The site on this RNA-binding protein from Caballeronia choica posed a mixed chemical problem. Its strands exposed aromatic and aliphatic side chains among acidic ones, and the neighbouring loops carried charges of both signs, so a binder had to cover nonpolar surface without stranding polar groups.

Target sequence: MADLWMGNVEPGTTDEEIKEFLIKYGFPPFDAIEHIEGDGSRPAVLLTFAGVGPEALRHLQPRVHDMFWKNHKINVQVMKDRSE

Starting nanobody: QVQLQESGGGLVQAGGSLRLSCAASGRHFRYLSMGWFRQAPGKEREFVAAIEWSEGTTKYVDSVKGRFTISRDNSKNTVYLEMNSLKPEDTAVYYCGAKWPDGDPVTGPSGIDYWGQGTQVTVSS

Structure prediction before any mutation:
Amino acid sequence: MADLWMGNVEPGTTDEEIKEFLIKYGFPPFDAIEHIEGDGSRPAVLLTFAGVGPEALRHLQPRVHDMFWKNHKINVQVMKDRSE
Amino acid sequence: QVQLQESGGGLVQAGGSLRLSCAASGRHFRYLSMGWFRQAPGKEREFVAAIEWSEGTTKYVDSVKGRFTISRDNSKNTVYLEMNSLKPEDTAVYYCGAKWPDGDPVTGPSGIDYWGQGTQVTVSS
């Protein structure tokens, strides 16, 4: 199980659009999604992947980090293991 | 979503020490980068110290290097500022700030998602 942070996502982007985008770049489908507003200027999602560890996500993360998607440069970070 | 509460301020003589605490409520504290800031009367809020979420990297404003230490305890959802060798120039309201990952380190008040209410530190001669 591992978490991925995806920040600066275009407002109004659907959960399915996010899932399809990540699958296109080699990610497995995420199992859960939480929306994080912060101060409202940089909406983010926290994604949970039940079937993989952080190392798998670290291998995939460079494929999408700093990519322009839906008119925004997205910020993608592999979060620490939940067991920590 | 996240609430921050500072404590530990007070009146201290020059050369003395104080330890500030910032307790966070809410989820995912370990993903927040944390900072301490201060605001003296008539001045703007300025950066003091930060500790990043990912590797725990710390930064300090030059005027406090060697005197102040920032640390965090993720099991207690708390960040600390240990202040030693205090000077009258350190007198200010001290604020805790937090932000979610955005690719930039904490270096100033810009980009902070959540603020505490502040705690007064007064250093007398």

All structures and binding outcomes reported here were computed predictions, not measurements. Residues were numbered sequentially along each chain, without an antibody numbering scheme. Every edit was made in the binder, and each mutant was compared with the reference, the best design up to that point.

In the starting model, binder R27, H28 and Y31 of CDR1 met target E34, L46, D3 and M79, while W53 of CDR2 lay against target Q77 and M79. In CDR3, W100 and P101 covered target W5, and D102 and D113 formed salt bridges with target R42.

G103N, in CDR3, was a predicted gain for binding and became the reference. Glycine had only grazed target N75, whereas asparagine hydrogen-bonded to both N75 and D66. An amide can donate and accept hydrogen bonds, which probably suited this polar patch.

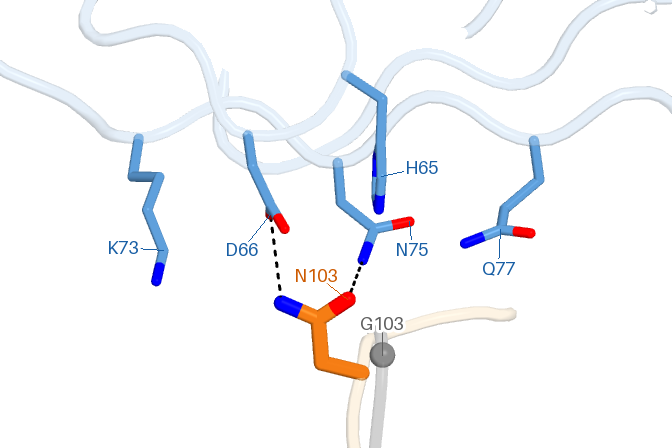
G103N near target D66, K73 and N75, with the old side chain gray, the new one orange and target residues blue. Only one of the repeated predictions is pictured each time, with dashes for its possible hydrogen bonds; some don't hold up in repeat predictions, and the text doesn't count them.

When R27L/Y31Q was introduced into CDR1, the modelled complex was far weaker. Leucine could not replace the arginine's salt bridge to target E34. Glutamine stayed against target M79 but lacked the tyrosine's hydrogen bond to D3 and its contact with L46. Binder P101 and D113 also lost hydrogen bonds, so the disturbance reached CDR3.

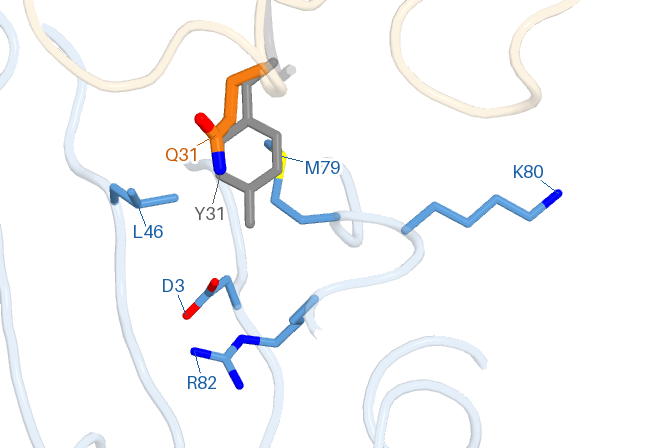
Y31Q with target D3, L46 and M79.

The binder with Y31E/S54K/P101I was expected to bind much less avidly than the reference. No reliable pose emerged, leaving the new contacts unknown. The original residues had engaged target D3, L46 and M79 (Y31), K80 (S54) and W5 (P101). The edits may have brought like charges toward D3 and K80 and loosened a loop that proline had held rigid.

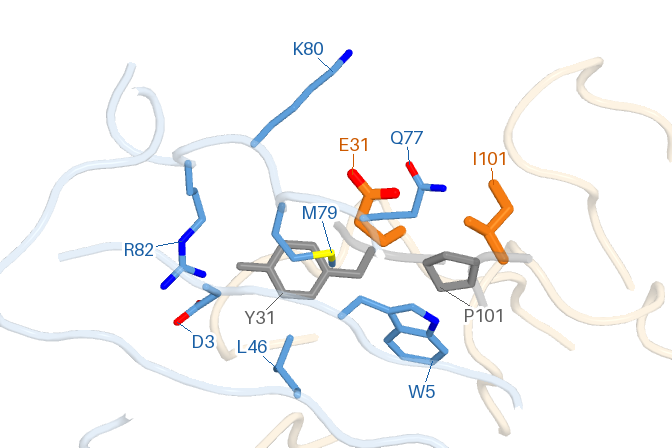
Y31E and P101I with target D3, W5, L46 and M79.

Y31F/D113L amounted to a large predicted loss, again without a dependable pose. Phenylalanine retained the ring but lacked the hydroxyl for target D3. Leucine removed the CDR3 carboxylate that had paired with target R42, at a position that also hydrogen-bonded to the D39 backbone. Either loss could have been responsible.

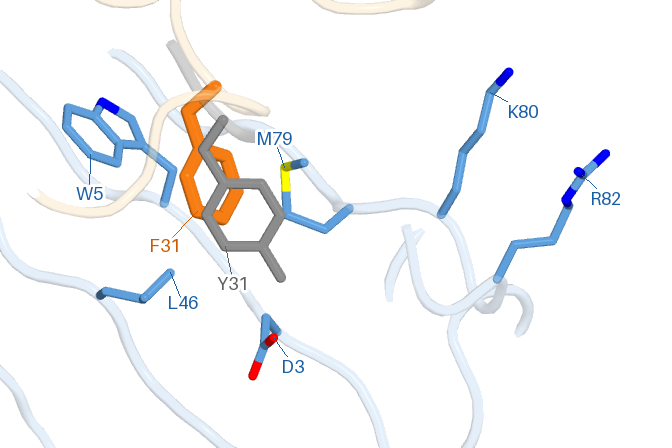
Y31F with target D3, L46 and M79.

With R30S/N103Y/D104Y, the computed complex was about as tight as before, and the reference was kept. Serine removed a CDR1 positive charge from beside target R82 and hydrogen-bonded to the D81 backbone. Y103 lay against target H65, D66 and N75 and hydrogen-bonded to D66 and the I74 backbone, while position 104 made no persistent contact with either side chain. The loss of the asparagine's bond to target N75, and of binder P101's backbone bond to target W5, may have offset these additions.

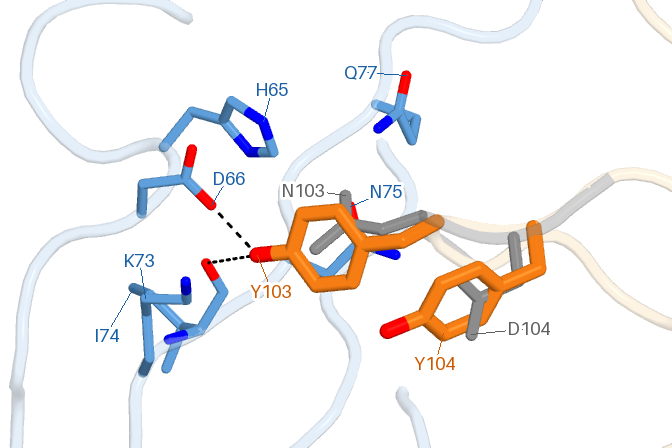
N103Y and D104Y with target H65, D66, I74 and N75.

The H28K/Y31R/D102S mutant was predicted to bind far more weakly, and it could not be placed reliably on the target. It replaced the rings that had covered target L46 and hydrogen-bonded to E34 and D3, and it removed a salt bridge to R42. Flexible cations were plausibly poor substitutes on this partly nonpolar surface, despite the acids nearby.

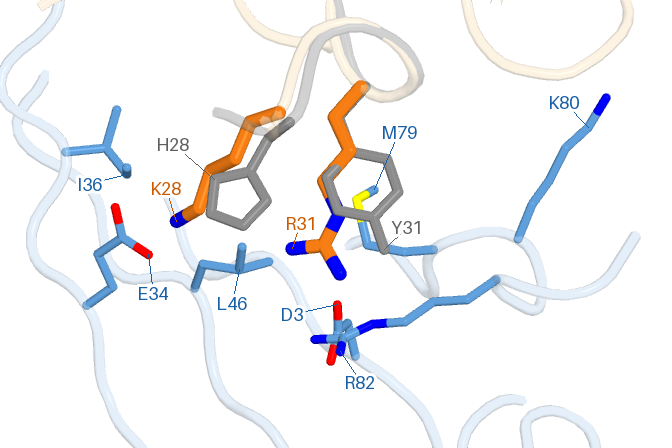
Y31R and H28K, laid onto the earlier design's pose, with target D3, E34, L46 and M79.

E55D/D102E registered as a large loss in predicted binding, although both edits conserved charge. Position 55 in CDR2 skimmed target K80 before and after, and E102 kept the salt bridge to target R42 while lying against that side chain. The contacts did not explain the result.

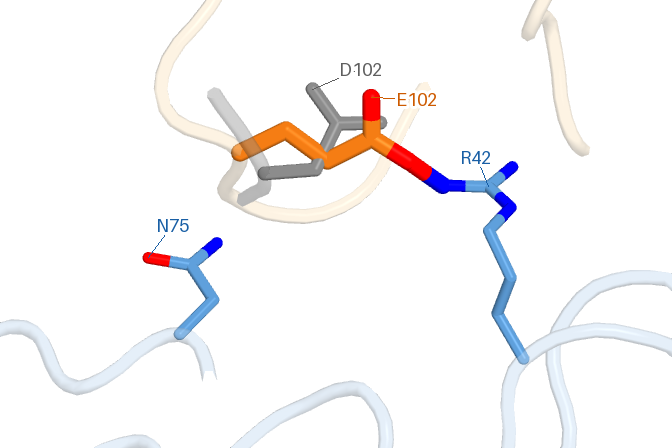
D102E with target R42 and N75.

Introducing R30S/D102N tightened the modelled complex, and this mutant became the reference. Serine removed the likely repulsion from target R82, and neighbouring binder Y31 gained contact with D81 and R82. N102 gave up the salt bridge but rested against target R42 and made a backbone hydrogen bond to N75, while binder N103 lost its bond to target D66. Neither edit was tested alone, but a charge at 102 was evidently dispensable in this setting.

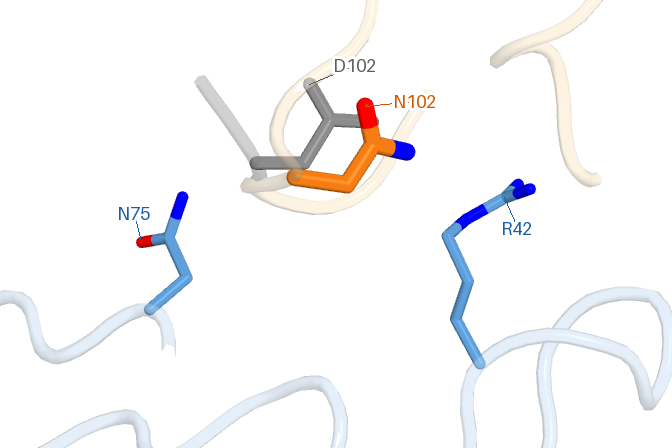
D102N with target R42 and N75.

The binder with Y31T alone was expected to bind far less avidly, and no credible pose was found. In the reference, Y31 hydrogen-bonded to target D3 and the backbones of D81 and S83, and covered L46, M79 and R82. Threonine offered a hydroxyl but presumably lacked the reach and flat surface to span these residues. This mutant isolated the importance of the tyrosine.

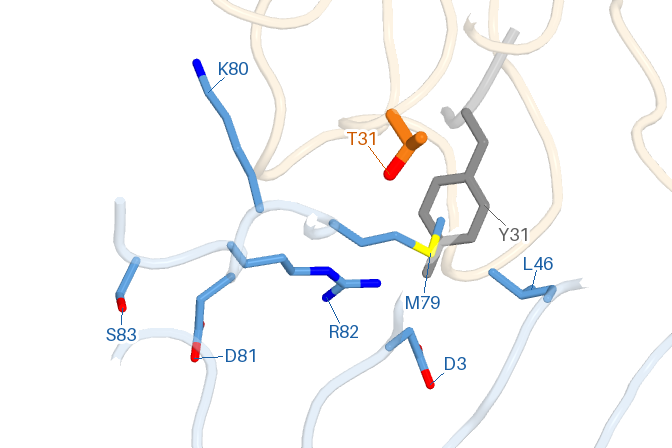
Y31T with target D3, L46, M79, D81 and R82.

N103Y/D104Y, made on the updated reference, was a predicted setback. Here Y103 merely lay against target N75, replacing a hydrogen bond without adding another. D104 had formed a salt bridge with target R42 in this reference, which tyrosine could not maintain, and binder N102 also lost its contact with R42. The acid at 104 may have mattered more once position 102 was neutral.

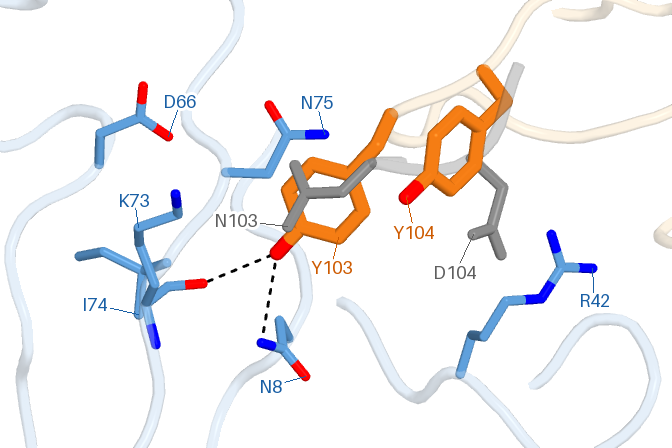
N103Y and D104Y with target R42, D66 and N75.

When K99R/N103Y/I112Y was introduced into CDR3, the computed complex was tighter, and the mutant became the reference. With D104 retained, Y103 spread across target D66, K73 and N75 and hydrogen-bonded to D66 and the I74 backbone. Position 99 had no persistent target contact in either form, and position 112 still only brushed target D39 and R42. Binder Y31 lost its contacts with target D81, and binder N102 its bond to target N75. Y103 was the most visible source of the gain, but indirect effects of the other edits could not be excluded.

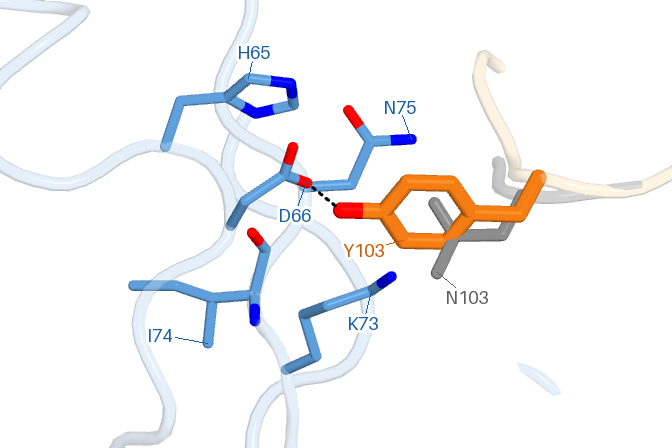
N103Y with target D66, K73, I74 and N75.

The S54E/Y114H mutant was expected to bind less well than the reference. In CDR2, the backbone hydrogen bond from position 54 to target K80 disappeared, and glutamate formed no lasting salt bridge in its place. At the end of CDR3, the smaller histidine scarcely reached target G38, against which tyrosine had rested. Framework residue Q1 of the binder also lost its hydrogen bond to the G38 backbone.

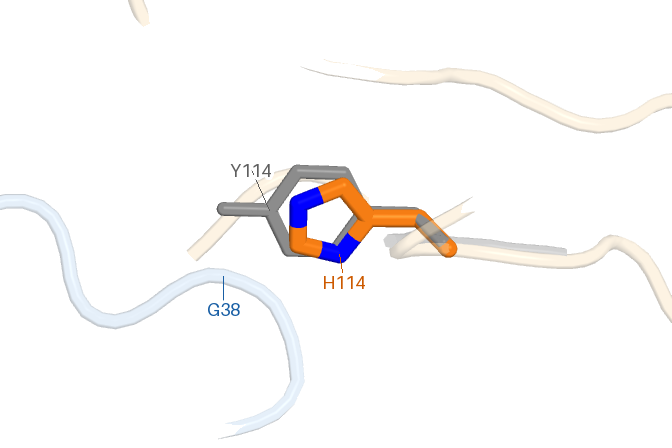
Y114H with target G38.

R27K was neutral for predicted binding and was not carried forward. Lysine preserved the salt bridge to target E34, suggesting that a positive charge on a long side chain was sufficient here.

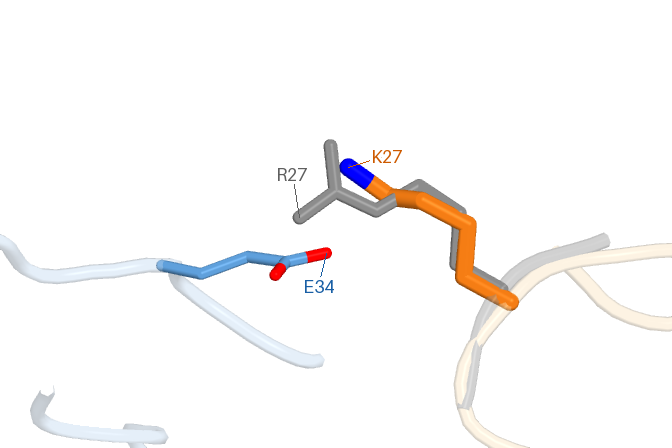
R27K with target E34.

With N102S/Y112S, the modelled complex was weaker. The shorter S102 made only marginal contact with target R42, and S112 no longer reached it. Binder Y103 gained contact with target H65, but binder Q1, P101 and S110 lost hydrogen bonds to target G38, W5 and R42, respectively. The smaller side chains may have given CDR3 less support.

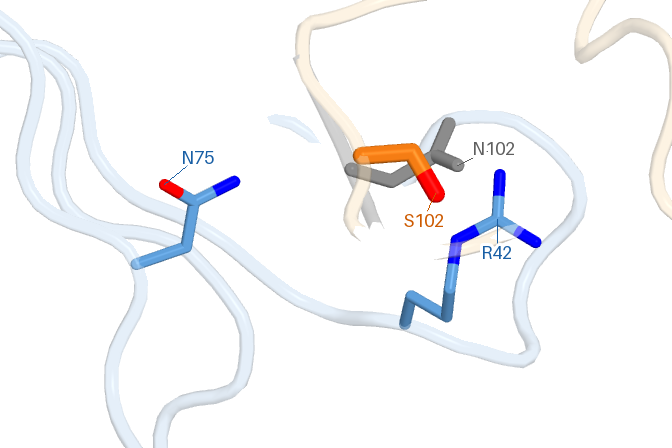
N102S with target R42 and N75.

The binder with H28R/Y103G/Y112I was predicted to bind much less avidly. R28 stayed against target L46 and formed salt bridges with D3 and E34, but it also approached the like-charged R82. Glycine at 103 gave up the tyrosine's hydrogen bonds and its coverage of target D66 and K73. I112 fell short of target R42, as did binder N102 and S110. The new salt bridges did not compensate for the combined changes.

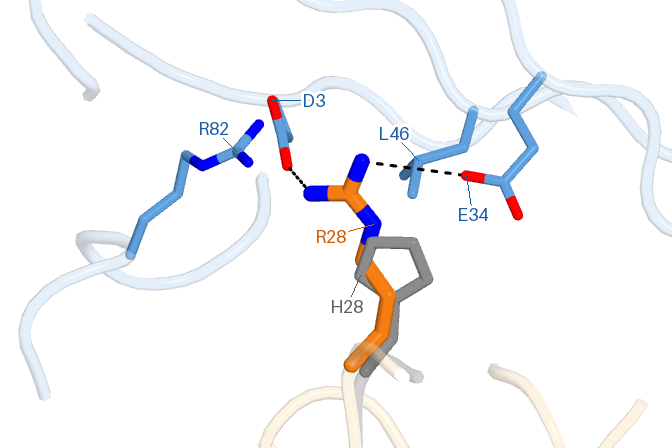
H28R with target D3, E34, L46 and R82.

P101R/N102D was a heavy predicted loss and yielded no trustworthy pose. Proline had lain against target W5 and hydrogen-bonded to it through the backbone, and asparagine had rested on target R42. Because earlier designs had bound in the models with D102, replacing the rigid proline with a flexible cation was the likelier cause, although it was not isolated.

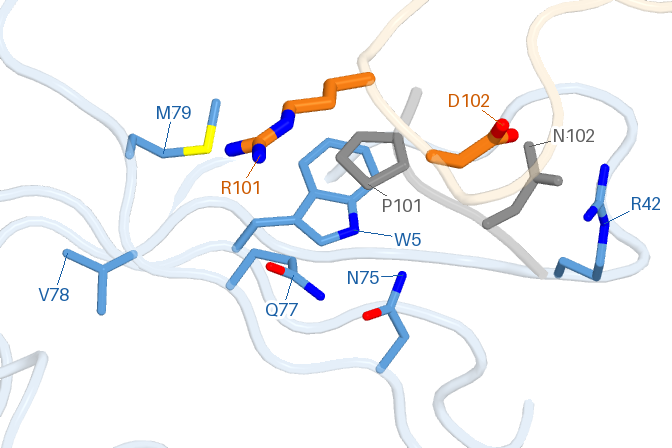
P101R and N102D with target W5, R42 and N75.

When Y31V/Y114F was introduced, the computed complex was far weaker. Valine kept contact with target M79 but reached neither D3 nor L46, so hydrophobicity alone appeared insufficient. F114 made no persistent target contact, and binder Q1 and D113 also lost their hold on target G38. Binder P101 lost its hydrogen bond to target W5.

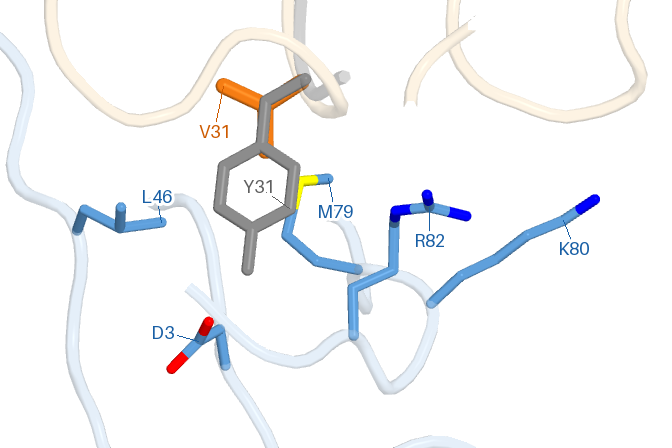
Y31V with target D3, L46 and M79.

The best design overall therefore came from the K99R/N103Y/I112Y mutant and differed from the start by R30S/K99R/D102N/G103Y/I112Y. It was predicted to bind far better than the starting nanobody, with a confidently modelled interface.

Final sequence: QVQLQESGGGLVQAGGSLRLSCAASGRHFSYLSMGWFRQAPGKEREFVAAIEWSEGTTKYVDSVKGRFTISRDNSKNTVYLEMNSLKPEDTAVYYCGARWPNYDPVTGPSGYDYWGQGTQVTVSS

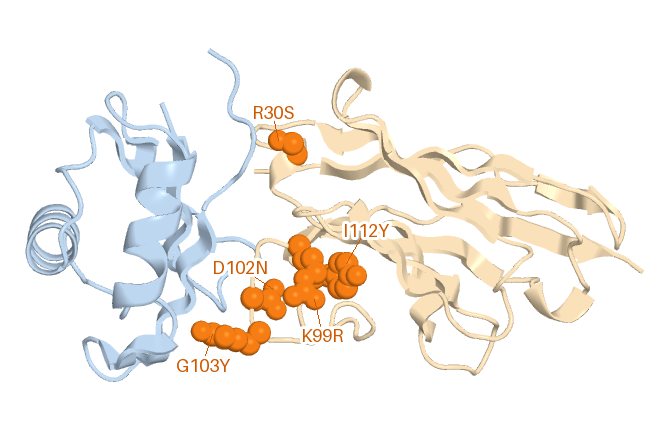
The final complex, with the target pale blue, the binder pale orange and the side chains that differ from the start as orange spheres.

The predictions favored a binder that covered the target's strands with rings and satisfied the polar groups around them. The clearest preference was for tyrosine at binder position 31, with its ring on target L46 and M79 and its hydroxyl available to D3. Every mutant that replaced it fared far worse. Binder P101 and the unedited W100 and W53 covered target W5, I36, Q77 and M79. Target E34 was served by arginine or lysine at binder position 27, alongside H28. The patch around target D66 and N75 favored a hydrogen-bonding side chain at 103, either asparagine or, in the final context, tyrosine.

Around target R42 and G38, the favored binder residues were N102, D104, D113, Y112 and Y114, and a small neutral residue at 30 suited the vicinity of target R82. These preferences were less certain because they came from combined edits. The predictions argued against replacing Y31 or P101, stripping the side chain from 103, shrinking 102 and 112 together, placing cations beside target R82, and assuming that a retained or added salt bridge would ensure a better interface.